Substitutions in a nanobody against a HEAT repeat protein

The starting design is a nanobody modelled against a mostly helical site on a HEAT repeat domain-containing protein from Zooshikella. All structures and changes in binding described here come from prediction, not measurement.

Target sequence: MLLADSLAESDWNKLKKIWTIKNISWQRRFADVLSAVDSPSACTVLIDMLYSDNDEVLEEVVDSLHSILQSNIHKFSLTNSQRDKLSSFLKRCGRLYKPKVELLLSSSN

Starting nanobody: EVQLVESGGGLVQAGESLRLSCAASGSIPSDALFGWYRQPPGKQREGVAAIDEYDEAYYAESVKGRFAISKANAKNTVYLQMNSLRPEDTAVYYCKVQSPRGPYWGQGTQVTVSS

Structure prediction before any mutation:
Amino acid sequence: MLLADSLAESDWNKLKKIWTIKNISWQRRFADVLSAVDSPSACTVLIDMLYSDNDEVLEEVVDSLHSILQSNIHKFSLTNSQRDKLSSFLKRCGRLYKPKVELLLSSSN
Amino acid sequence: EVQLVESGGGLVQAGESLRLSCAASGSIPSDALFGWYRQPPGKQREGVAAIDEYDEAYYAESVKGRFAISKANAKNTVYLQMNSLRPEDTAVYYCKVQSPRGPYWGQGTQVTVSS
């Protein structure tokens, strides 16, 4: 929540470009913070993070998107490509995450 | 549709340099974000460097000061100059283009750094 609420649109555009080159710990923390930001731009960045190849990051992204969905703060939709990424993750994710991924897939159409 | 072909990988000794190239073709967005990623043996793929439409470069901490990304827009080609190579830089290196339709990846080029 911290400083993210004060970010300008140009700051969000830069974050969209650099998050992929930050280390995994940073990316996980970033995904967590994004769930608490009251900004459509933060949700957009979080959804873009579904393209991560790292399953620990994906777990955090799923947790954060699930939290946003449960809070009804923002509505969001996923592209077919993003849904395919989630469906692939569903097949290999831990049992803790399966219900959350399933809810995201059923609720975001 | 974007196609990416990496080249320039090989076997080098620690401390040496290597330059990778990524030739992009197809419908490349004017605001494309090009990136280099690497997958070390037995690990997941990790980001190395990126360059945006304004030629601003971004680097992972592990490669800052040693690697340089650059772009030749007339050729739709992105380069990664890798200096002071270390054995831990050993990986398959992939080129990526980020677009609104999602990421496009090359097939990868192997870089092996021996001590």

Residues are numbered sequentially along each chain, without an antibody numbering scheme. The binder's L33 in CDR1 and D52 in CDR2 lie against target K17, which forms salt bridges with binder D52 and E53. Binder Y58 rests on target I18, and P103 in CDR3 on target Y51. From the framework, Y37 and Q44 hydrogen-bond to target T20 and N54 respectively, while R45 pairs with target D53. Every substitution is in the binder, and each design is built on and compared with the best design so far.

1. What does L33I+Y58V do to the starting design? It is predicted to be deleterious. L33 lay against target K17 and Y58 against target I18, but the variant cannot be placed reliably. Both new side chains branch close to the backbone, and valine is much shorter than tyrosine, so they may not reach the same surfaces.

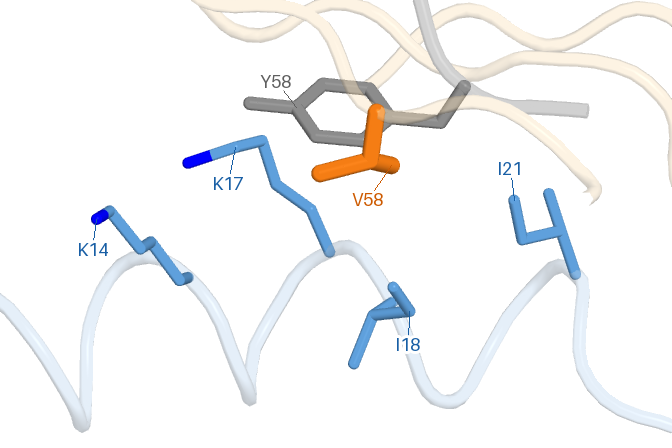
Y58V is shown near target K14, K17, I18 and I21, with the old side chain gray, the new one orange and target residues blue. In every panel, a dashed line is a polar contact in that particular model; the discussion ignores those that don't recur across predictions.

2. How does D52T+Y58S, in CDR2, fare? This design is predicted to bind much more weakly, and its position on the target is uncertain. Threonine lacks the charge that paired D52 with target K17, and serine lacks the ring that covered target I18. Either loss could be responsible.

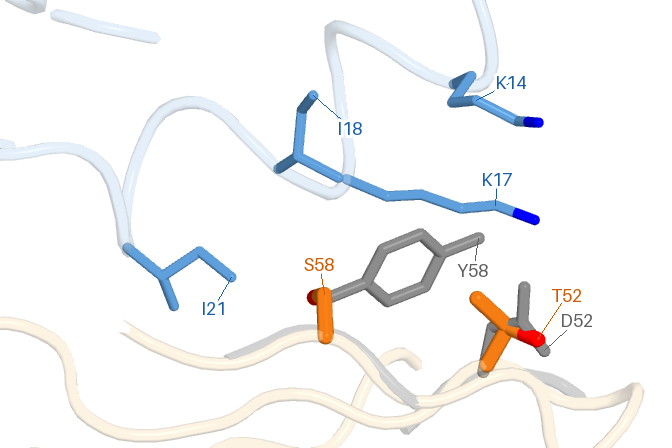
Y58S and D52T are overlaid on the earlier pose beside target K14, K17, I18 and I21.

3. What follows from Y59L+Q98K+R101N, spanning CDR2 and CDR3? The combination is predicted to be beneficial. Q98 only grazed target Y51, whereas K98 forms a salt bridge with target D48 and a hydrogen bond to the backbone of target K16. R101 was loosely near target Y51 and S81, and N101 now hydrogen-bonds to S81 through backbone. Position 59 still just brushes target I21. The new polar bonds plausibly explain the gain, though no substitution is tested alone. All three are carried forward.

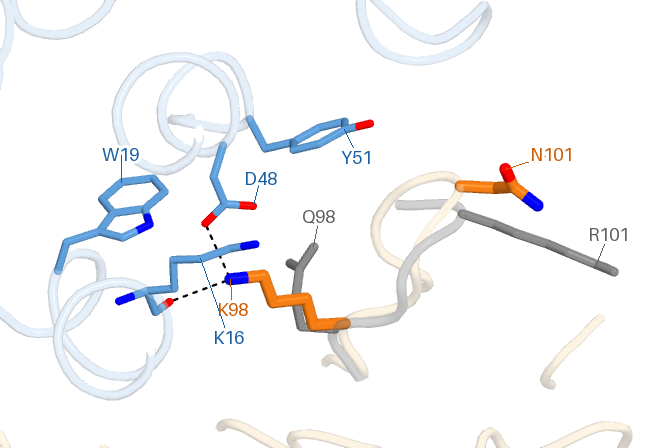
Q98K and R101N are shown with target K16, W19, D48 and Y51.

4. How does Y58F+K98Y+G102K compare? Binding is predicted to be far weaker, with no dependable pose. Y58, which now lies along target K14, K17 and I18, loses its hydroxyl, and K98 loses the charge that paired with target D48. A lysine in place of G102 may also crowd the loop near target Y51 and S81.

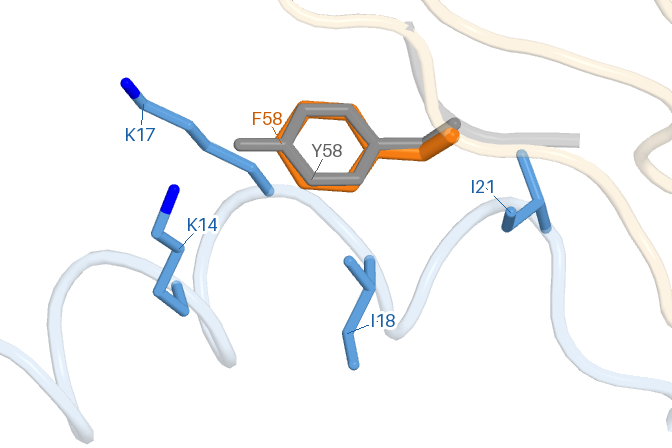
Y58F is shown beside target K14, K17, I18 and I21.

5. What is the effect of L33V+Y54F+L59F? The design is predicted to bind more weakly. V33 still meets target K17, and F54 and F59 remain marginal to target K17 and I21, like their predecessors. However, the unchanged Y58 loses its contact with K17, which suggests a looser fit around that lysine.

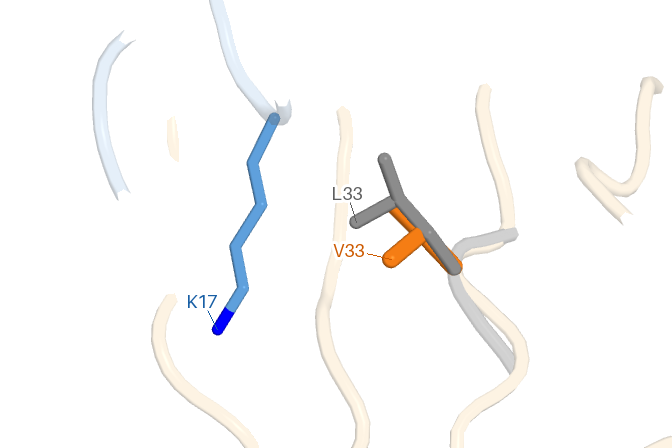
L33V is shown next to target K17.

6. What happens with Y58R+N101W+G102T? These substitutions are predicted to be strongly deleterious, and no convincing complex emerges. Arginine puts a positive charge where Y58 lay against target K14 and K17, which may repel it. The larger residues at 101 and 102 could also disturb the turn that bonded to target S81.

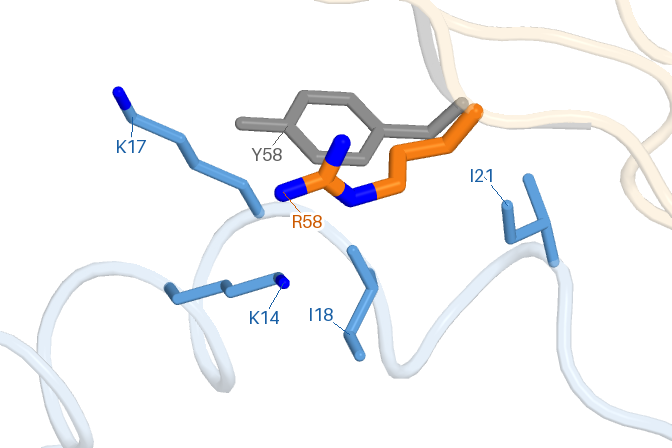
Y58R is superimposed on the earlier pose with target K14, K17, I18 and I21.

7. Where does D52I+E53D+Y58F, all in CDR2, leave the design? It is predicted to bind much more weakly, and its placement is unresolved. Binder D52 and E53 both formed salt bridges with target K17. Isoleucine removes one charge and aspartate shortens the reach of the other, while the neighboring ring at 58 loses its hydroxyl.

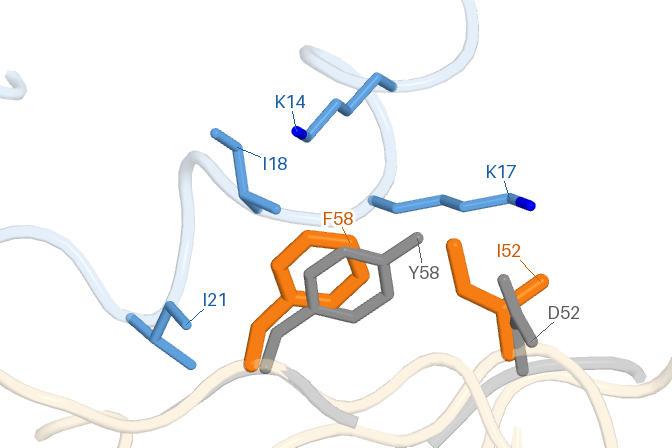
Y58F and D52I are laid over the earlier pose near target K14, K17, I18 and I21.

8. What about L33F+D52N+E53D? A large loss of binding is predicted, without a trustworthy pose. All three original residues contacted target K17. Asparagine has roughly the shape of D52 but no charge, the acid at 53 becomes shorter, and phenylalanine may be too bulky for the space L33 filled.

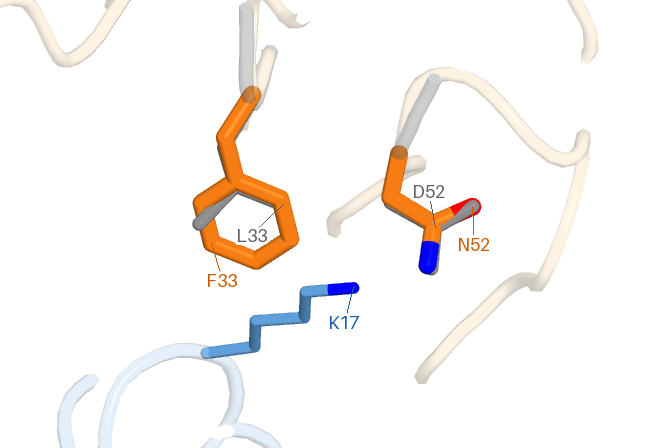
L33F and D52N are overlaid on the earlier pose around target K17.

9. How does CDR2 respond to A50F+D52S+Y54G? The set is predicted to be highly deleterious, leaving the binder without a clear position. A50 and Y54 were only at the edge of target K17, whereas D52 paired with it. Serine gives up that salt bridge, and a new ring at 50 and a flexible glycine at 54 may reshape the loop.

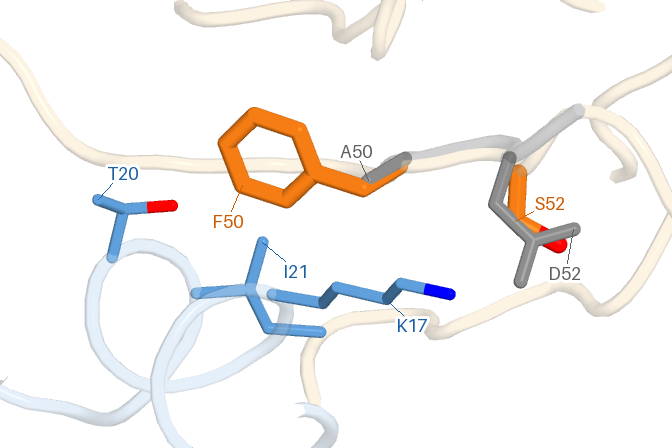
A50F and D52S are placed on the earlier pose with target K17, T20 and I21.

10. What comes of L33Y+Y58N+P103D, with a substitution in each CDR? Predicted binding is much weaker, and the pose is uncertain. L33 against target K17, Y58 along target K14, K17 and I18, and P103 against target Y51 all supplied nonpolar surface. Each replacement is more polar and may be costlier to bury.

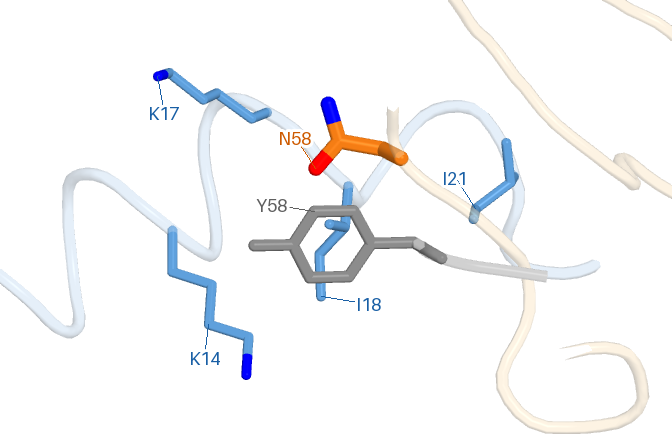
Y58N is shown with target K14, K17, I18 and I21.

11. What does Y58L+N101S do? It is predicted to weaken binding greatly, with no reliable arrangement of the two proteins. Leucine is hydrophobic but lacks the flat ring that spanned target K14, K17 and I18. Serine could in principle keep the backbone bond from 101 to target S81, so position 58 is the likelier cause.

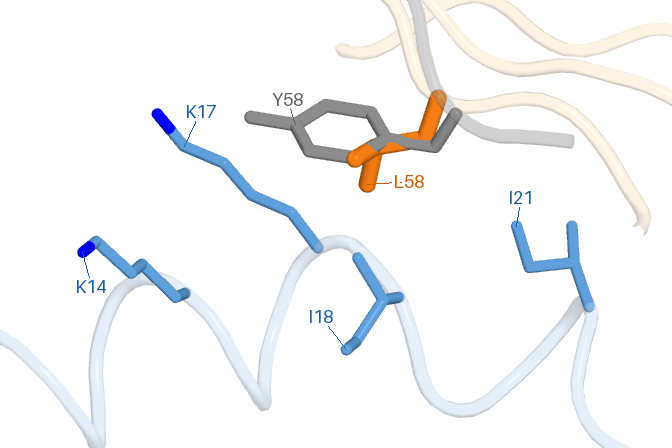
Y58L is shown alongside target K14, K17, I18 and I21.

12. How does L33V+Y58W perform? This pair is predicted to be strongly deleterious, and the binder cannot be positioned with confidence. V33 kept its contact with target K17 in design 5, so suspicion falls on tryptophan, which may be too large for the place Y58 held along target K14, K17 and I18.

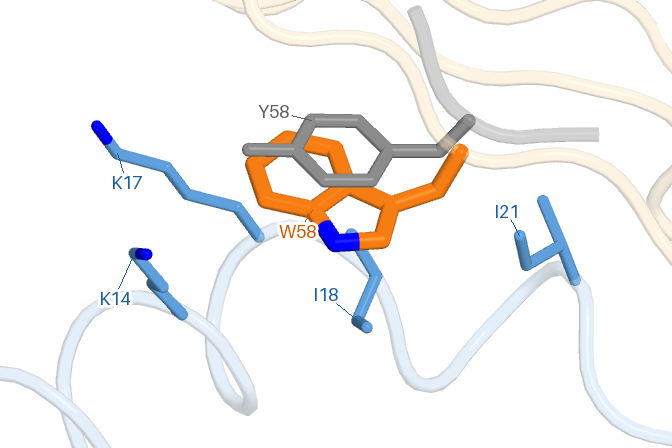
Y58W is shown near target K14, K17, I18 and I21.

13. What results from D52L+N101I? The design is predicted to bind far more weakly and has no settled pose. Leucine is similar in shape to D52 but cannot balance the charge of target K17. Branched isoleucine may also alter the backbone through which N101 reached target S81.

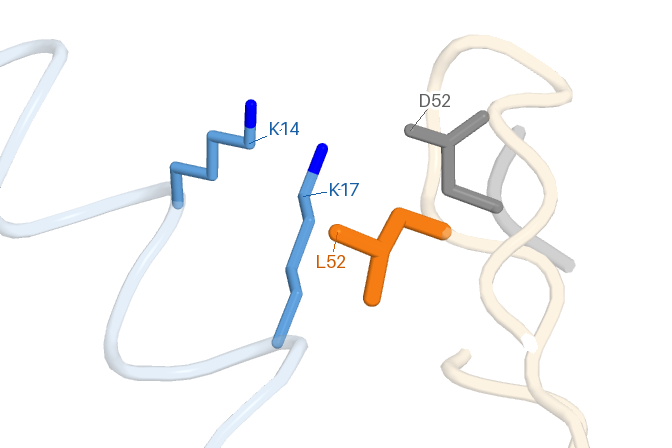
D52L is superimposed on the earlier pose beside target K14 and K17.

14. What is the outcome of Y54F+P103S? It is predicted to be deleterious. F54 stays at the fringe of target K17, as Y54 did. P103 rested against target Y51, but S103 makes no lasting contact, and binder Q44 no longer lies against target N54. A small polar side chain seems a poor partner for the Y51 ring.

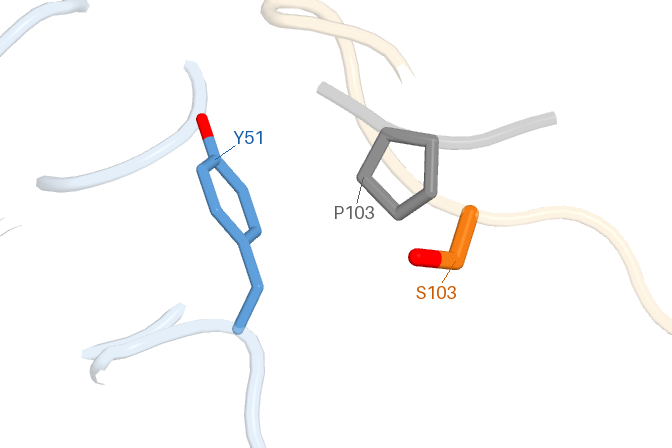
P103S is shown with target Y51.

15. And what of Y54F+P103V? This design is predicted to bind much more tightly. V103 keeps the contact with target Y51, and F54 remains peripheral. Binder K98 now also lies against target W19 and Y51, and P100 gains a backbone hydrogen bond to Y51. In the framework, Y37 lets go of target T20, and Q44 loses its close fit against target N54. Design 14 differs only at 103, so valine accounts for the gap between the two, perhaps by staying nonpolar while freeing the backbone from proline's constraint. Both substitutions are carried forward.

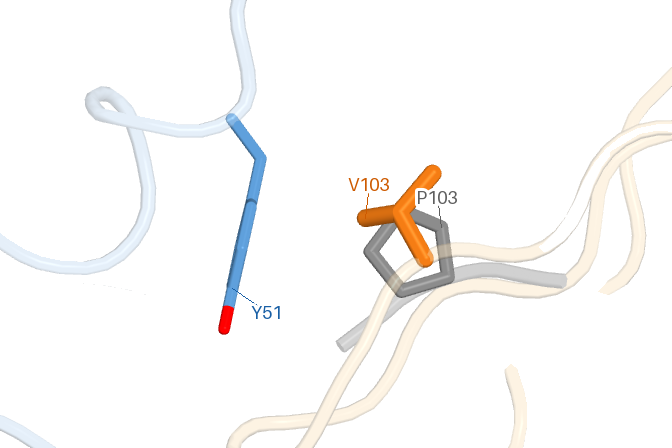
P103V is shown beside target Y51.

16. How does D52E+L59K, in CDR2, turn out? It is predicted to be severely deleterious, with no credible pose. Glutamate keeps the charge of D52, but its extra length may spoil the fit against target K17. Alternatively, a lysine at 59, where leucine skimmed target I21, may be unwelcome near this lysine-rich helix.

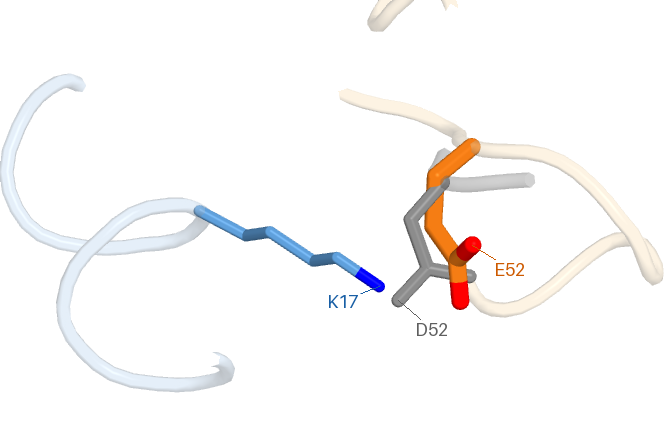
D52E is shown next to target K17.

17. What happens under D52F+F54L+G102D? Much weaker binding is predicted, and the complex is poorly defined. Phenylalanine removes the salt bridge from 52 to target K17. F54 had little contact to lose, while aspartate at 102 adds charge and restricts the backbone near target Y51 and S81.

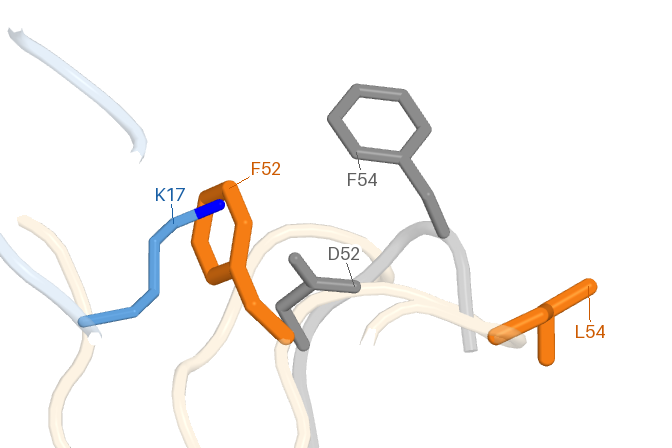
D52F and F54L are overlaid on the earlier pose near target K17.

18. What is the effect of P29A+L59I+V103A? Together they are predicted to be beneficial. Position 29 in CDR1 has no stable target contact before or after, I59 skims target I21 as L59 did, and A103 meets target Y51 as V103 did. These contacts do not explain the gain, although they show that a methyl group can reach Y51. All three substitutions are carried forward.

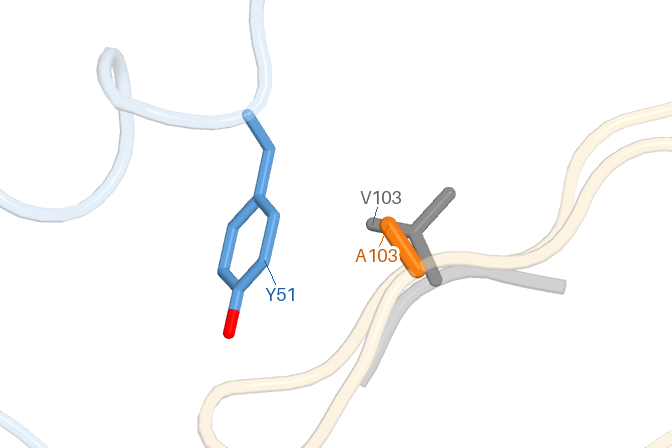
V103A is shown with target Y51.

19. How does D52R+Y58N+K98D fare? The design is predicted to bind far more weakly, and no pose is well supported. The charge reversals would set R52 against target K17 and D98 against target D48, probably turning salt bridges into repulsions. Asparagine also removes the ring that lay on target K17 and I18.

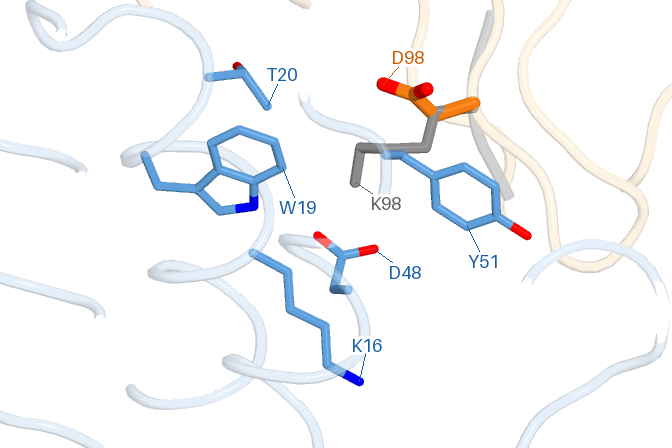
K98D is laid over the earlier pose with target K16, W19, T20, D48 and Y51.

The best design overall is design 18, which is predicted to bind much more tightly than the start. It differs from the start by P29A+Y54F+Y59I+Q98K+R101N+P103A, and its interface is modelled with confidence.

Final nanobody: EVQLVESGGGLVQAGESLRLSCAASGSIASDALFGWYRQPPGKQREGVAAIDEFDEAYIAESVKGRFAISKANAKNTVYLQMNSLRPEDTAVYYCKVKSPNGAYWGQGTQVTVSS

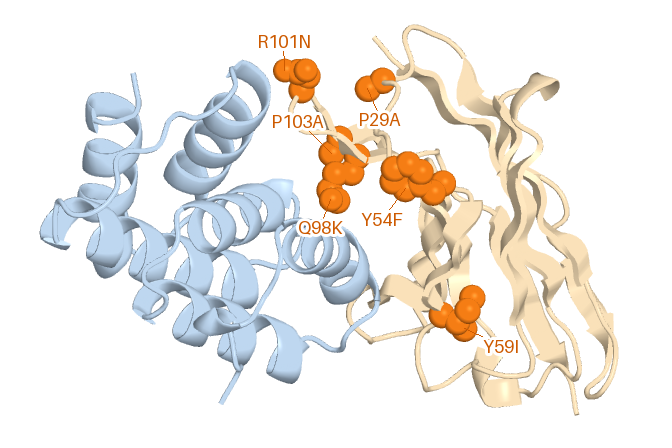
The whole final complex is shown with the target pale blue, the binder pale orange and side chains that differ from the start as orange spheres.

Around target K17, the predictions favor acids combined with closely fitted nonpolar surface. Binder D52 and E53 pair with its charge, L33 and Y58 lie against it, and Y58 also covers target I18. Nearby, binder E56 pairs with target K14. Every design that replaces L33, D52, E53 or Y58 is predicted to bind more weakly, even with similar residues, although each of those designs carries other substitutions too.

Around target D48 and Y51, the predictions favor a lysine at binder position 98, which reaches D48, Y51 and the backbone of target K16, and a small nonpolar residue such as alanine or valine at 103. Backbone hydrogen bonds complete this patch, linking binder K96, P100 and G102 to target Y51, and P100 to target T79. Framework R45 supplies a positive charge for target D53, and W105 a ring to lie against it.

Binder positions 29, 54 and 59 touch the target little or not at all and leave some room for variation. The predictions argue against removing or reversing the charges at 52 and 98, exchanging the tyrosine at 58, adding a side chain at G102, or placing a polar residue at 103.